# Mutating a nanobody against a DUF1652 protein

The target was a DUF1652 domain-containing protein, or possibly one domain of it.

Target sequence: MFLSALELRNIIESSFLPKRCQCTLSPDLSMTVKVYGDHETDRVELVVSGIDAAQLNGCREINELIAELRYDLANAPGGLPGLKRRAH

Starting nanobody sequence: QGQLVESGGGLVQPGGSLRLSCADAGSSFSTLTMAWYRQAPGKERELVARITSRGSTNYADFVKGRFTISRDNAKSTLYLQMNSLKPEDTAMYYCAREMTFSDDGNAYWGQGTRVTVSA

Co-folded model of the target and the binder:
Amino acid sequence: MFLSALELRNIIESSFLPKRCQCTLSPDLSMTVKVYGDHETDRVELVVSGIDAAQLNGCREINELIAELRYDLANAPGGLPGLKRRAH
Amino acid sequence: QGQLVESGGGLVQPGGSLRLSCADAGSSFSTLTMAWYRQAPGKERELVARITSRGSTNYADFVKGRFTISRDNAKSTLYLQMNSLKPEDTAMYYCAREMTFSDDGNAYWGQGTRVTVSA
């Protein structure tokens, strides 16, 4: 199950809906995933870079990556998007 | 149940050595670029070293050959061998997937491990 770059990006980006997600893939197959906040629309909540897309050869590998990125998002120091702005 | 757990920090005299470890409970470790970051009190977090899935490494200028980053993909473990430690190396050390910025000012990932270098 080998996906095109467009198909892989679409799967990853849609996995974070309703949050906006931008997935970019460089020519050397290094991938970056950015996940944005809801109410503070252009704020980036998580960036993970240096993902080796050449190893994403099937549904299992892709789903494992998505689950780990979702864990990273939930456990980053701000946690849920709205909580990052509680300091006065 | 955090996915990344740092260990190996401690108190050491100048010139001493420590080996930091980071266990990754996730199943995608081998596909990710991994990094060590540090943050001293009152300072911004800074990259120490990074290593790609294929083993290519980059080090911050202040490392000057004193630290070595490595990974064991079979054990899902990242390492930082720290030699010739200086008081300036005192900080909390964090392992991370190569992530950047959360804009809340304390964008730490995991609990970290403390390294203290003092006479």

The site combined a largely hydrophobic target strand, Glu45 to Asp52, with a helix bearing acidic Glu64, Glu68 and Asp72. The binder's CDR1 and CDR3 loops paired their backbones with the strand and also reached the helix, while CDR2 met target Asp52. Numbering is sequential along each chain, not by an antibody scheme.

All structures and binding effects here came from computation, not experiment. Each design was made from, and compared with, the best so far, called the reference, which was initially the starting nanobody.

## 1. Gly26Tyr/Leu32Val/Ser102Met

When Gly26Tyr/Leu32Val/Ser102Met went into the binder, predicted affinity fell sharply. In CDR1, Leu32 had rested against target Ile51 and Gly26 had grazed target Glu68; in CDR3, Ser102 had grazed target Glu45. The variant could not be placed reliably. Shortening residue 32 may have loosened the packing, but no mutation could be singled out.

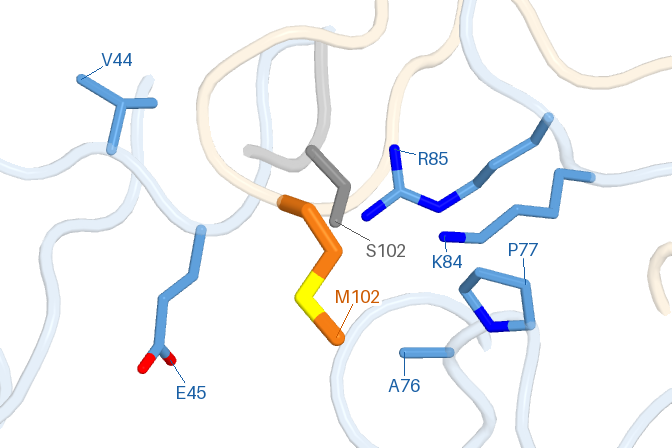
Ser102Met near target Glu45, Pro77 and Lys84, with the old side chain gray, the new one orange and target residues blue. Only one of the repeated predictions is pictured each time, with dashes for its possible hydrogen bonds; the text follows the consensus of the predictions, so the two can differ.

## 2. Thr33Tyr

In terms of predicted binding, Thr33Tyr made the binder far inferior to the reference. Thr33 in CDR1 had sat against target Gly50, hydrogen-bonding to its backbone through both main chain and side chain. No dependable pose remained, probably because a tyrosine ring could not reproduce so close a fit.

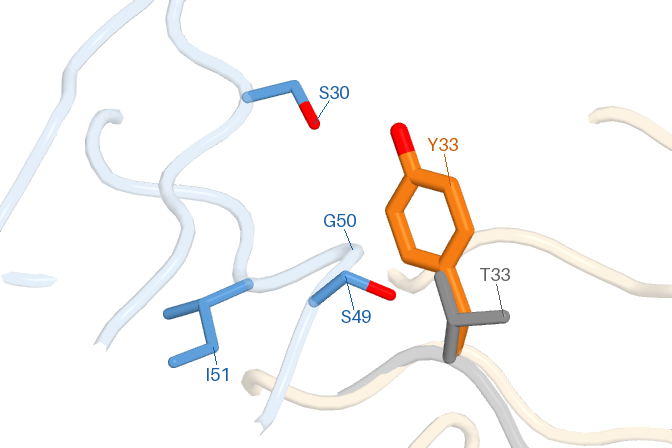
Thr33Tyr beside target Ser49, Gly50 and Ile51.

## 3. Thr31Lys/Arg97Tyr/Asp104Ile

For the Thr31Lys/Arg97Tyr/Asp104Ile variant, expected binding was much weaker than the reference's. Binder Thr31 had paired backbones with target Asp52, Arg97 in CDR3 had formed salt bridges with target Glu68 and Asp72, and binder Asp104 had skimmed target Gly78. The new placement was uncertain; losing a positive charge beside the acidic helix was one plausible cause.

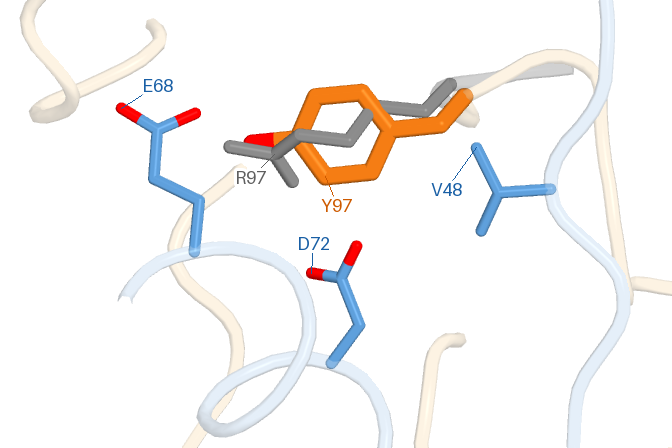
Arg97Tyr with target Val48, Glu68 and Asp72.

## 4. Arg54Phe

Introducing Arg54Phe greatly decreased the binder's computed affinity. Arg54 in CDR2 had made a salt bridge with target Asp52, which an uncharged ring cannot replace. This mutation alone left no trustworthy complex, suggesting that the charge pair was an anchor.

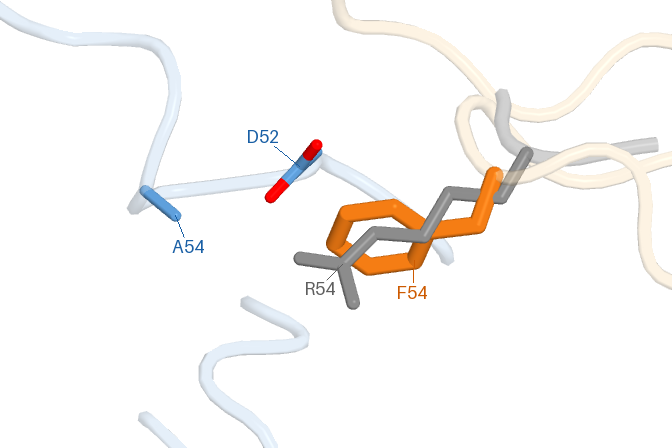
Arg54Phe near target Asp52 and Ala54.

## 5. Leu32Val/Arg97Lys/Thr100Ser

The model's output for Leu32Val/Arg97Lys/Thr100Ser was severely impaired binding. The original residues had, respectively, touched target Ile51, bridged to target Glu68 and Asp72, and paired backbones with target Val47. Although each swap was conservative, no convincing pose emerged. Lysine keeps arginine's charge but not its reach or geometry, which may have mattered, as may the smaller valine.

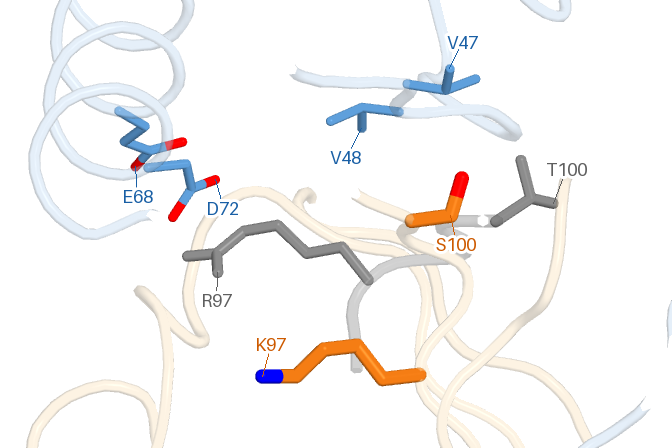
Thr100Ser and Arg97Lys with target Val47, Val48, Glu68 and Asp72.

## 6. Ser28Met/Arg97Leu/Glu98Leu

With Ser28Met/Arg97Leu/Glu98Leu in the binder, predicted affinity dropped steeply. Ser28 in CDR1 had hydrogen-bonded to target Leu65 and Glu68, and the backbone of Glu98 in CDR3 to target Ser49. Leucine also could not supply binder Arg97's salt bridges. The complex was poorly defined, perhaps because hydrophobic side chains now faced polar partners.

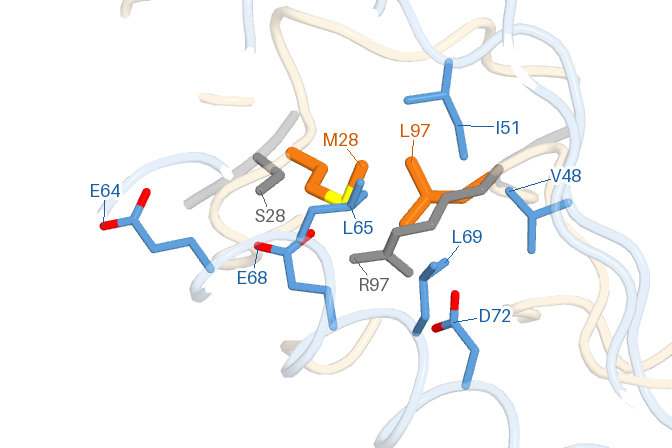
Ser28Met and Arg97Leu near target Leu65, Glu68 and Asp72.

## 7. Ser28His

Ser28His left the binder far inferior to the reference in modelled binding. The serine had lain against target Glu68, its hydroxyl bonded to the backbone of target Leu65. A rigid, polar ring may have fitted badly against the helix, though there was no reliable structure to confirm this.

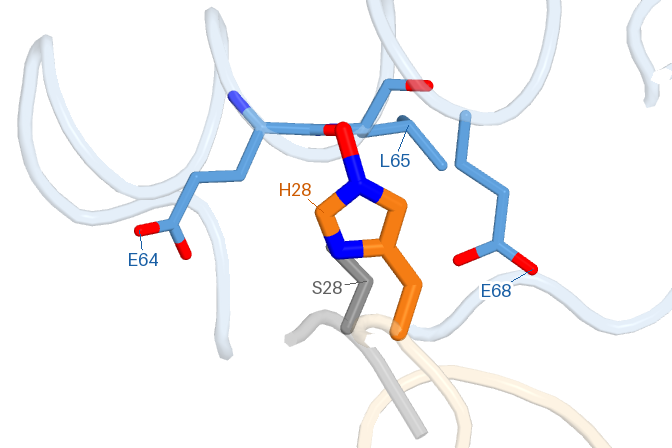
Ser28His beside target Glu64, Leu65 and Glu68.

## 8. Ser53Asn

The Ser53Asn variant was expected to bind much more weakly than the reference. Ser53 in CDR2 had hydrogen-bonded to target Asp52. Asparagine can also donate hydrogen bonds, yet the variant found no settled position, suggesting that the donor's size and direction mattered.

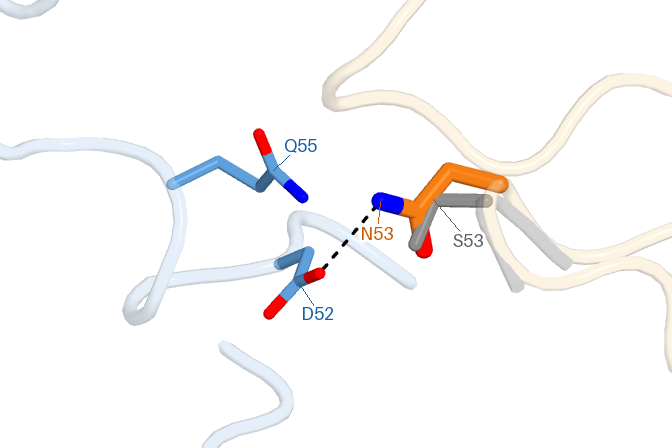
Ser53Asn with target Asp52 and Gln55.

## 9. Ser28Leu/Ser30Arg/Asp104Phe

Introducing Ser28Leu/Ser30Arg/Asp104Phe left predicted affinity about unchanged. Binder Leu28 gave up serine's hydrogen bonds but leaned on target Leu65 and Glu68, while binder Arg30 lost the bonds to target Gln55. In a shifted pose, binder Phe104 met target Pro77, Leu83, Lys84 and Arg85, and binder Phe101 met target Leu46, Asp72 and Ala76. New packing apparently offset lost hydrogen bonds, and the starting nanobody remained the reference.

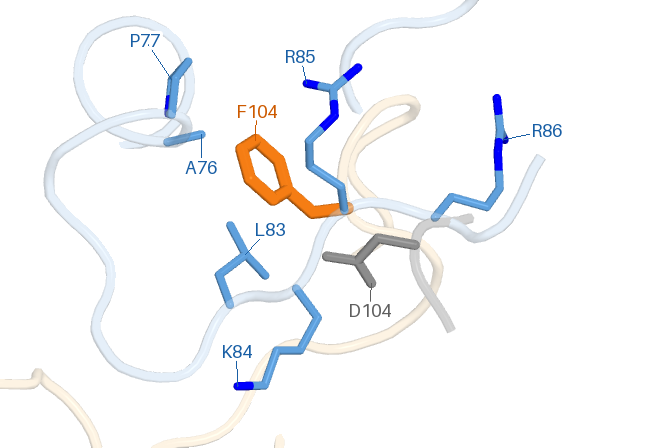
Asp104Phe near target Pro77, Leu83, Lys84 and Arg85.

## 10. Glu98Asp

For Glu98Asp, the model returned improved binding. Binder Asp98 kept the backbone bonds to target Ser49 and added a side-chain hydrogen bond to it. As the pose shifted, binder Asn106 paired backbones with target Val47, although binder Arg97 lost its packing against target Asp72. The shorter acid seemed better matched to the strand, and this design became the reference.

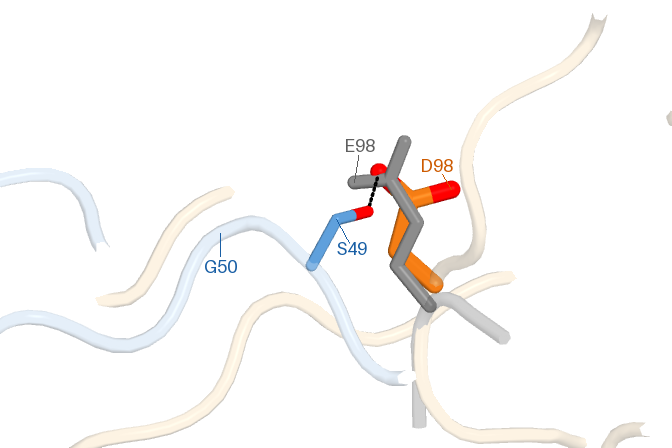
Glu98Asp beside target Ser49 and Gly50.

## 11. Ser28Lys/Arg54Lys/Asp104Gln

When Ser28Lys/Arg54Lys/Asp104Gln was put into the binder, computed affinity fell a long way. Binder Ser28 had bonded to the backbone of target Glu64 and Leu65, binder Arg54 had bridged to target Asp52, and binder Asp104 had brushed target Val44. No credible pose remained. Nearby acids were apparently not enough to make these lysines fit, though the mutations' effects could not be separated.

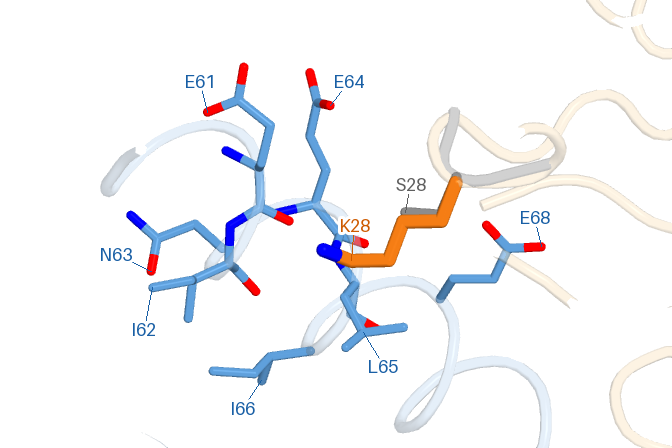
Ser28Lys near target Glu61, Glu64, Leu65 and Glu68.

## 12. Leu32Phe/Phe101Leu/Ser102Asp

In terms of predicted binding, Leu32Phe/Phe101Leu/Ser102Asp made the binder superior to the reference. Where binder Leu32 had reached only target Ile51, Phe32 also pressed against target Val48, Leu65, Glu68 and Leu69. Binder positions 101 and 102 had no consistent contact before or after. The ring filling the space between strand and helix was the likeliest explanation, although it was not tested alone. All three mutations were carried forward.

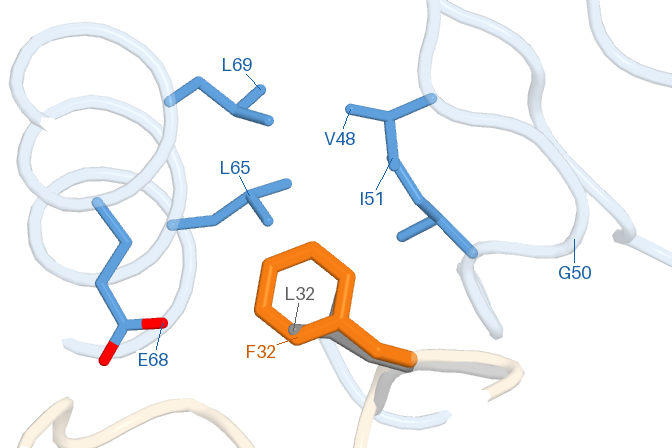
Leu32Phe among target Val48, Ile51, Leu65, Glu68 and Leu69.

## 13. Ser28Arg/Phe29Ile/Tyr108His

For Ser28Arg/Phe29Ile/Tyr108His, expected binding was far weaker than the reference's. Binder Ser28 had bonded to the backbone of target Leu65, and binder Tyr108 had lain against target Asp72 and Asn75. Binder Phe29 had no lasting target contact but might have supported CDR1 from within. With the variant's placement unresolved, any of these changes could have contributed.

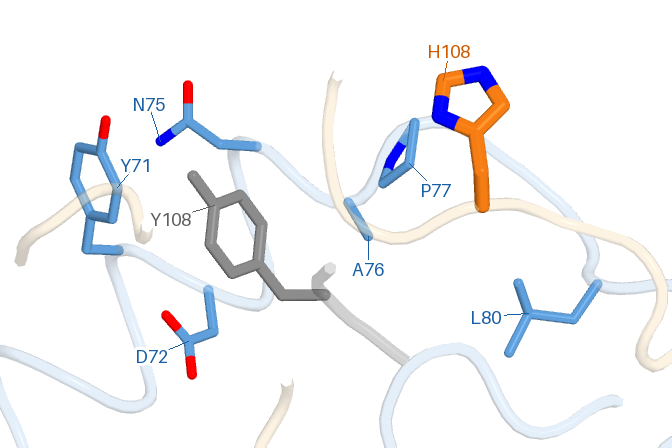
Tyr108His with target Tyr71, Asp72 and Asn75.

## 14. Thr33Tyr

Introducing Thr33Tyr into the current reference sharply decreased modelled affinity. Binder Thr33 had still been nestled against target Gly50 and bonded to its backbone. As in design 2, tyrosine gave no reliable pose, so the intervening mutations had apparently made no room for it.

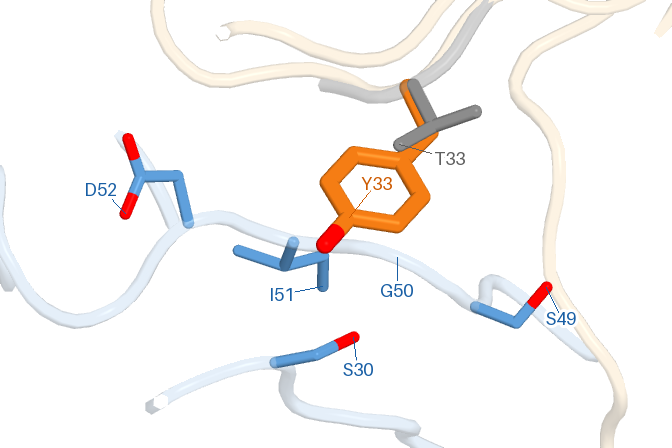
Thr33Tyr near target Ser49, Gly50, Ile51 and Asp52.

## 15. Thr31Val/Met99Arg/Asp104Gly

The model's output for Thr31Val/Met99Arg/Asp104Gly was improved binding. Binder Val31, with a methyl in place of threonine's hydroxyl, kept the contacts with target Asp52 and Gln55 and added packing against target Ile51. Binder Arg99 preserved methionine's contacts with target Val47 and Ser49, binder Gly104 lost a glancing touch on target Val44, and binder Arg97 again rested against target Asp72. Both the extra packing and a more positive CDR3 may have suited this acidic target. The three mutations entered the reference together.

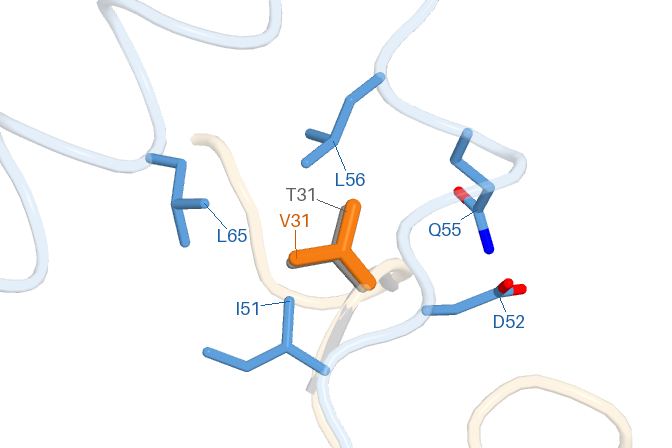
Thr31Val beside target Ile51, Asp52 and Gln55.

## 16. Phe32Ile/Ser53Ile/Arg97Gly

Once Phe32Ile/Ser53Ile/Arg97Gly was in the binder, predicted affinity plunged. The mutations removed the ring lying among target Val48, Ile51 and Leu65, the hydroxyl bonded to target Asp52, and the charge paired with target Glu68 and Asp72. No well-defined complex remained, and each loss could have played a part.

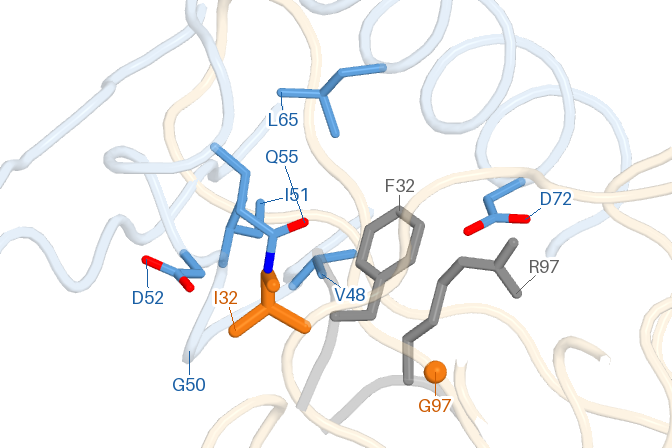
Phe32Ile and Arg97Gly with target Val48, Ile51, Leu65 and Asp72.

## 17. Asp98Gln

In computed binding, Asp98Gln made the binder inferior to the reference. Glutamine still hydrogen-bonded to target Ser49 through its side chain, but the pose shifted and its backbone bonds disappeared. Binder Arg99 also lost its hold on target Val47 and Ser49. The longer side chain seemed to keep its own bond at the expense of strand pairing.

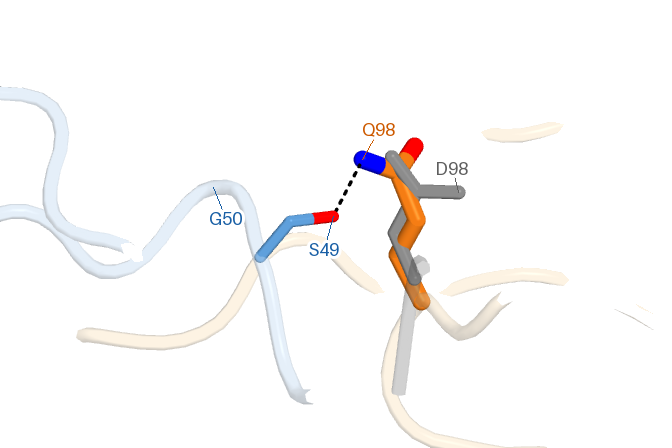
Asp98Gln beside target Ser49 and Gly50.

## 18. Asp98Thr

The Asp98Thr variant was expected to bind more weakly than the reference. Aspartate's hydrogen bonds to target Ser49 vanished, and threonine only skimmed target Val47, Val48 and Ser49. Shortness alone therefore seemed insufficient: the branched side chain probably could not present a bonding group where the carboxylate had.

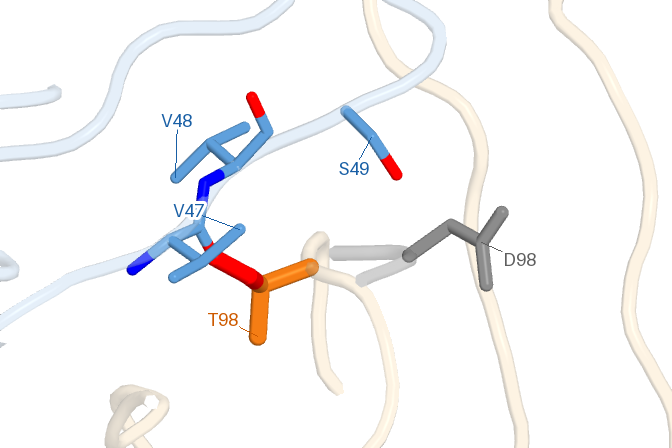
Asp98Thr near target Val47, Val48 and Ser49.

## 19. Ser28Tyr/Arg99Asn/Thr100Phe

Introducing Ser28Tyr/Arg99Asn/Thr100Phe greatly decreased predicted affinity. Binder Arg99 had lain against target Val47 and bonded through its backbone to target Ser49. Binder Ser28 had only lightly touched the target helix, and binder Thr100 the target strand. The variant had no clear pose; crowding by the new rings or lost packing was possible, but the contacts did not settle the cause.

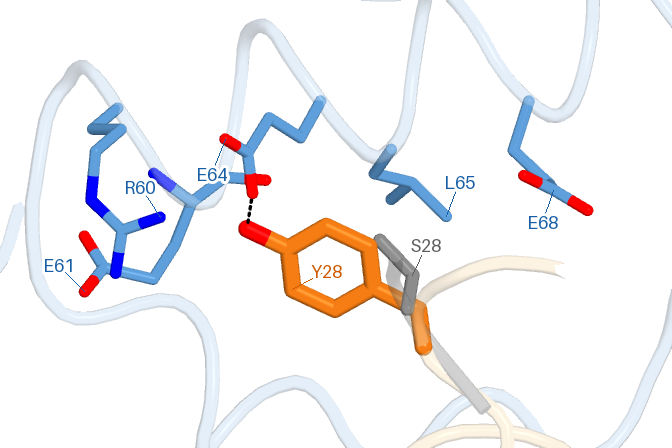
Ser28Tyr with target Glu64, Leu65 and Glu68.

## The final design and what the target wants

Design 15 was the best overall, carrying Thr31Val/Leu32Phe/Glu98Asp/Met99Arg/Phe101Leu/Ser102Asp/Asp104Gly. Its predicted binding was far better than the starting nanobody's, with moderate confidence in the modelled interface.

Final sequence: QGQLVESGGGLVQPGGSLRLSCADAGSSFSVFTMAWYRQAPGKERELVARITSRGSTNYADFVKGRFTISRDNAKSTLYLQMNSLKPEDTAMYYCARDRTLDDGGNAYWGQGTRVTVSA

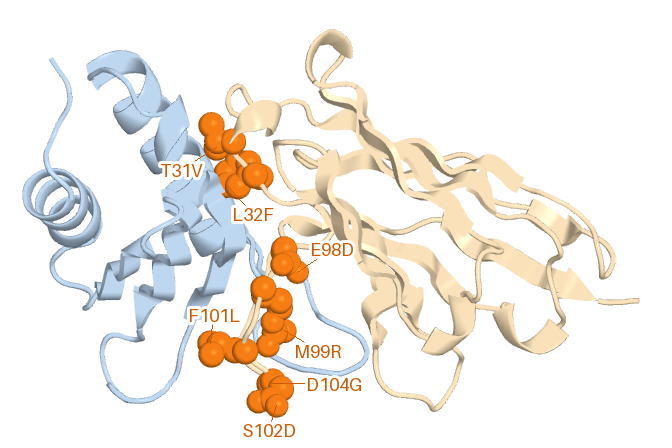
The whole final complex, with the target pale blue, the binder pale orange and side chains that differ from the start as orange spheres.

The predictions favored a binder that paired its backbone with the target strand from Val47 to Asp52, through binder positions 31, 33, 98 and 106. Short polar side chains reinforced that pairing: threonine at 33 against target Gly50, and aspartate at 98, which outperformed glutamate, glutamine and threonine beside target Ser49.

They also favored hydrophobic packing around target Ile51, with valine at binder position 31 and phenylalanine at 32, although each arrived alongside other mutations. Around that patch, the target's acids called for binder Ser53 and Arg54 at target Asp52, and probably binder Arg97 at target Glu68 and Asp72. Binder Arg99 and Tyr108 added packing on the strand and helix, respectively.

The predictions argued against tyrosine at binder position 33, asparagine at 53, phenylalanine at 54 and histidine at 28. Serine was the safest choice at 28, where only leucine was tolerated, in a combination that shifted the pose. Every design that replaced binder Arg97 or put valine or isoleucine at 32 also fared badly, though none isolated those mutations. Binder positions 101, 102 and 104 appeared to leave the most room for variation.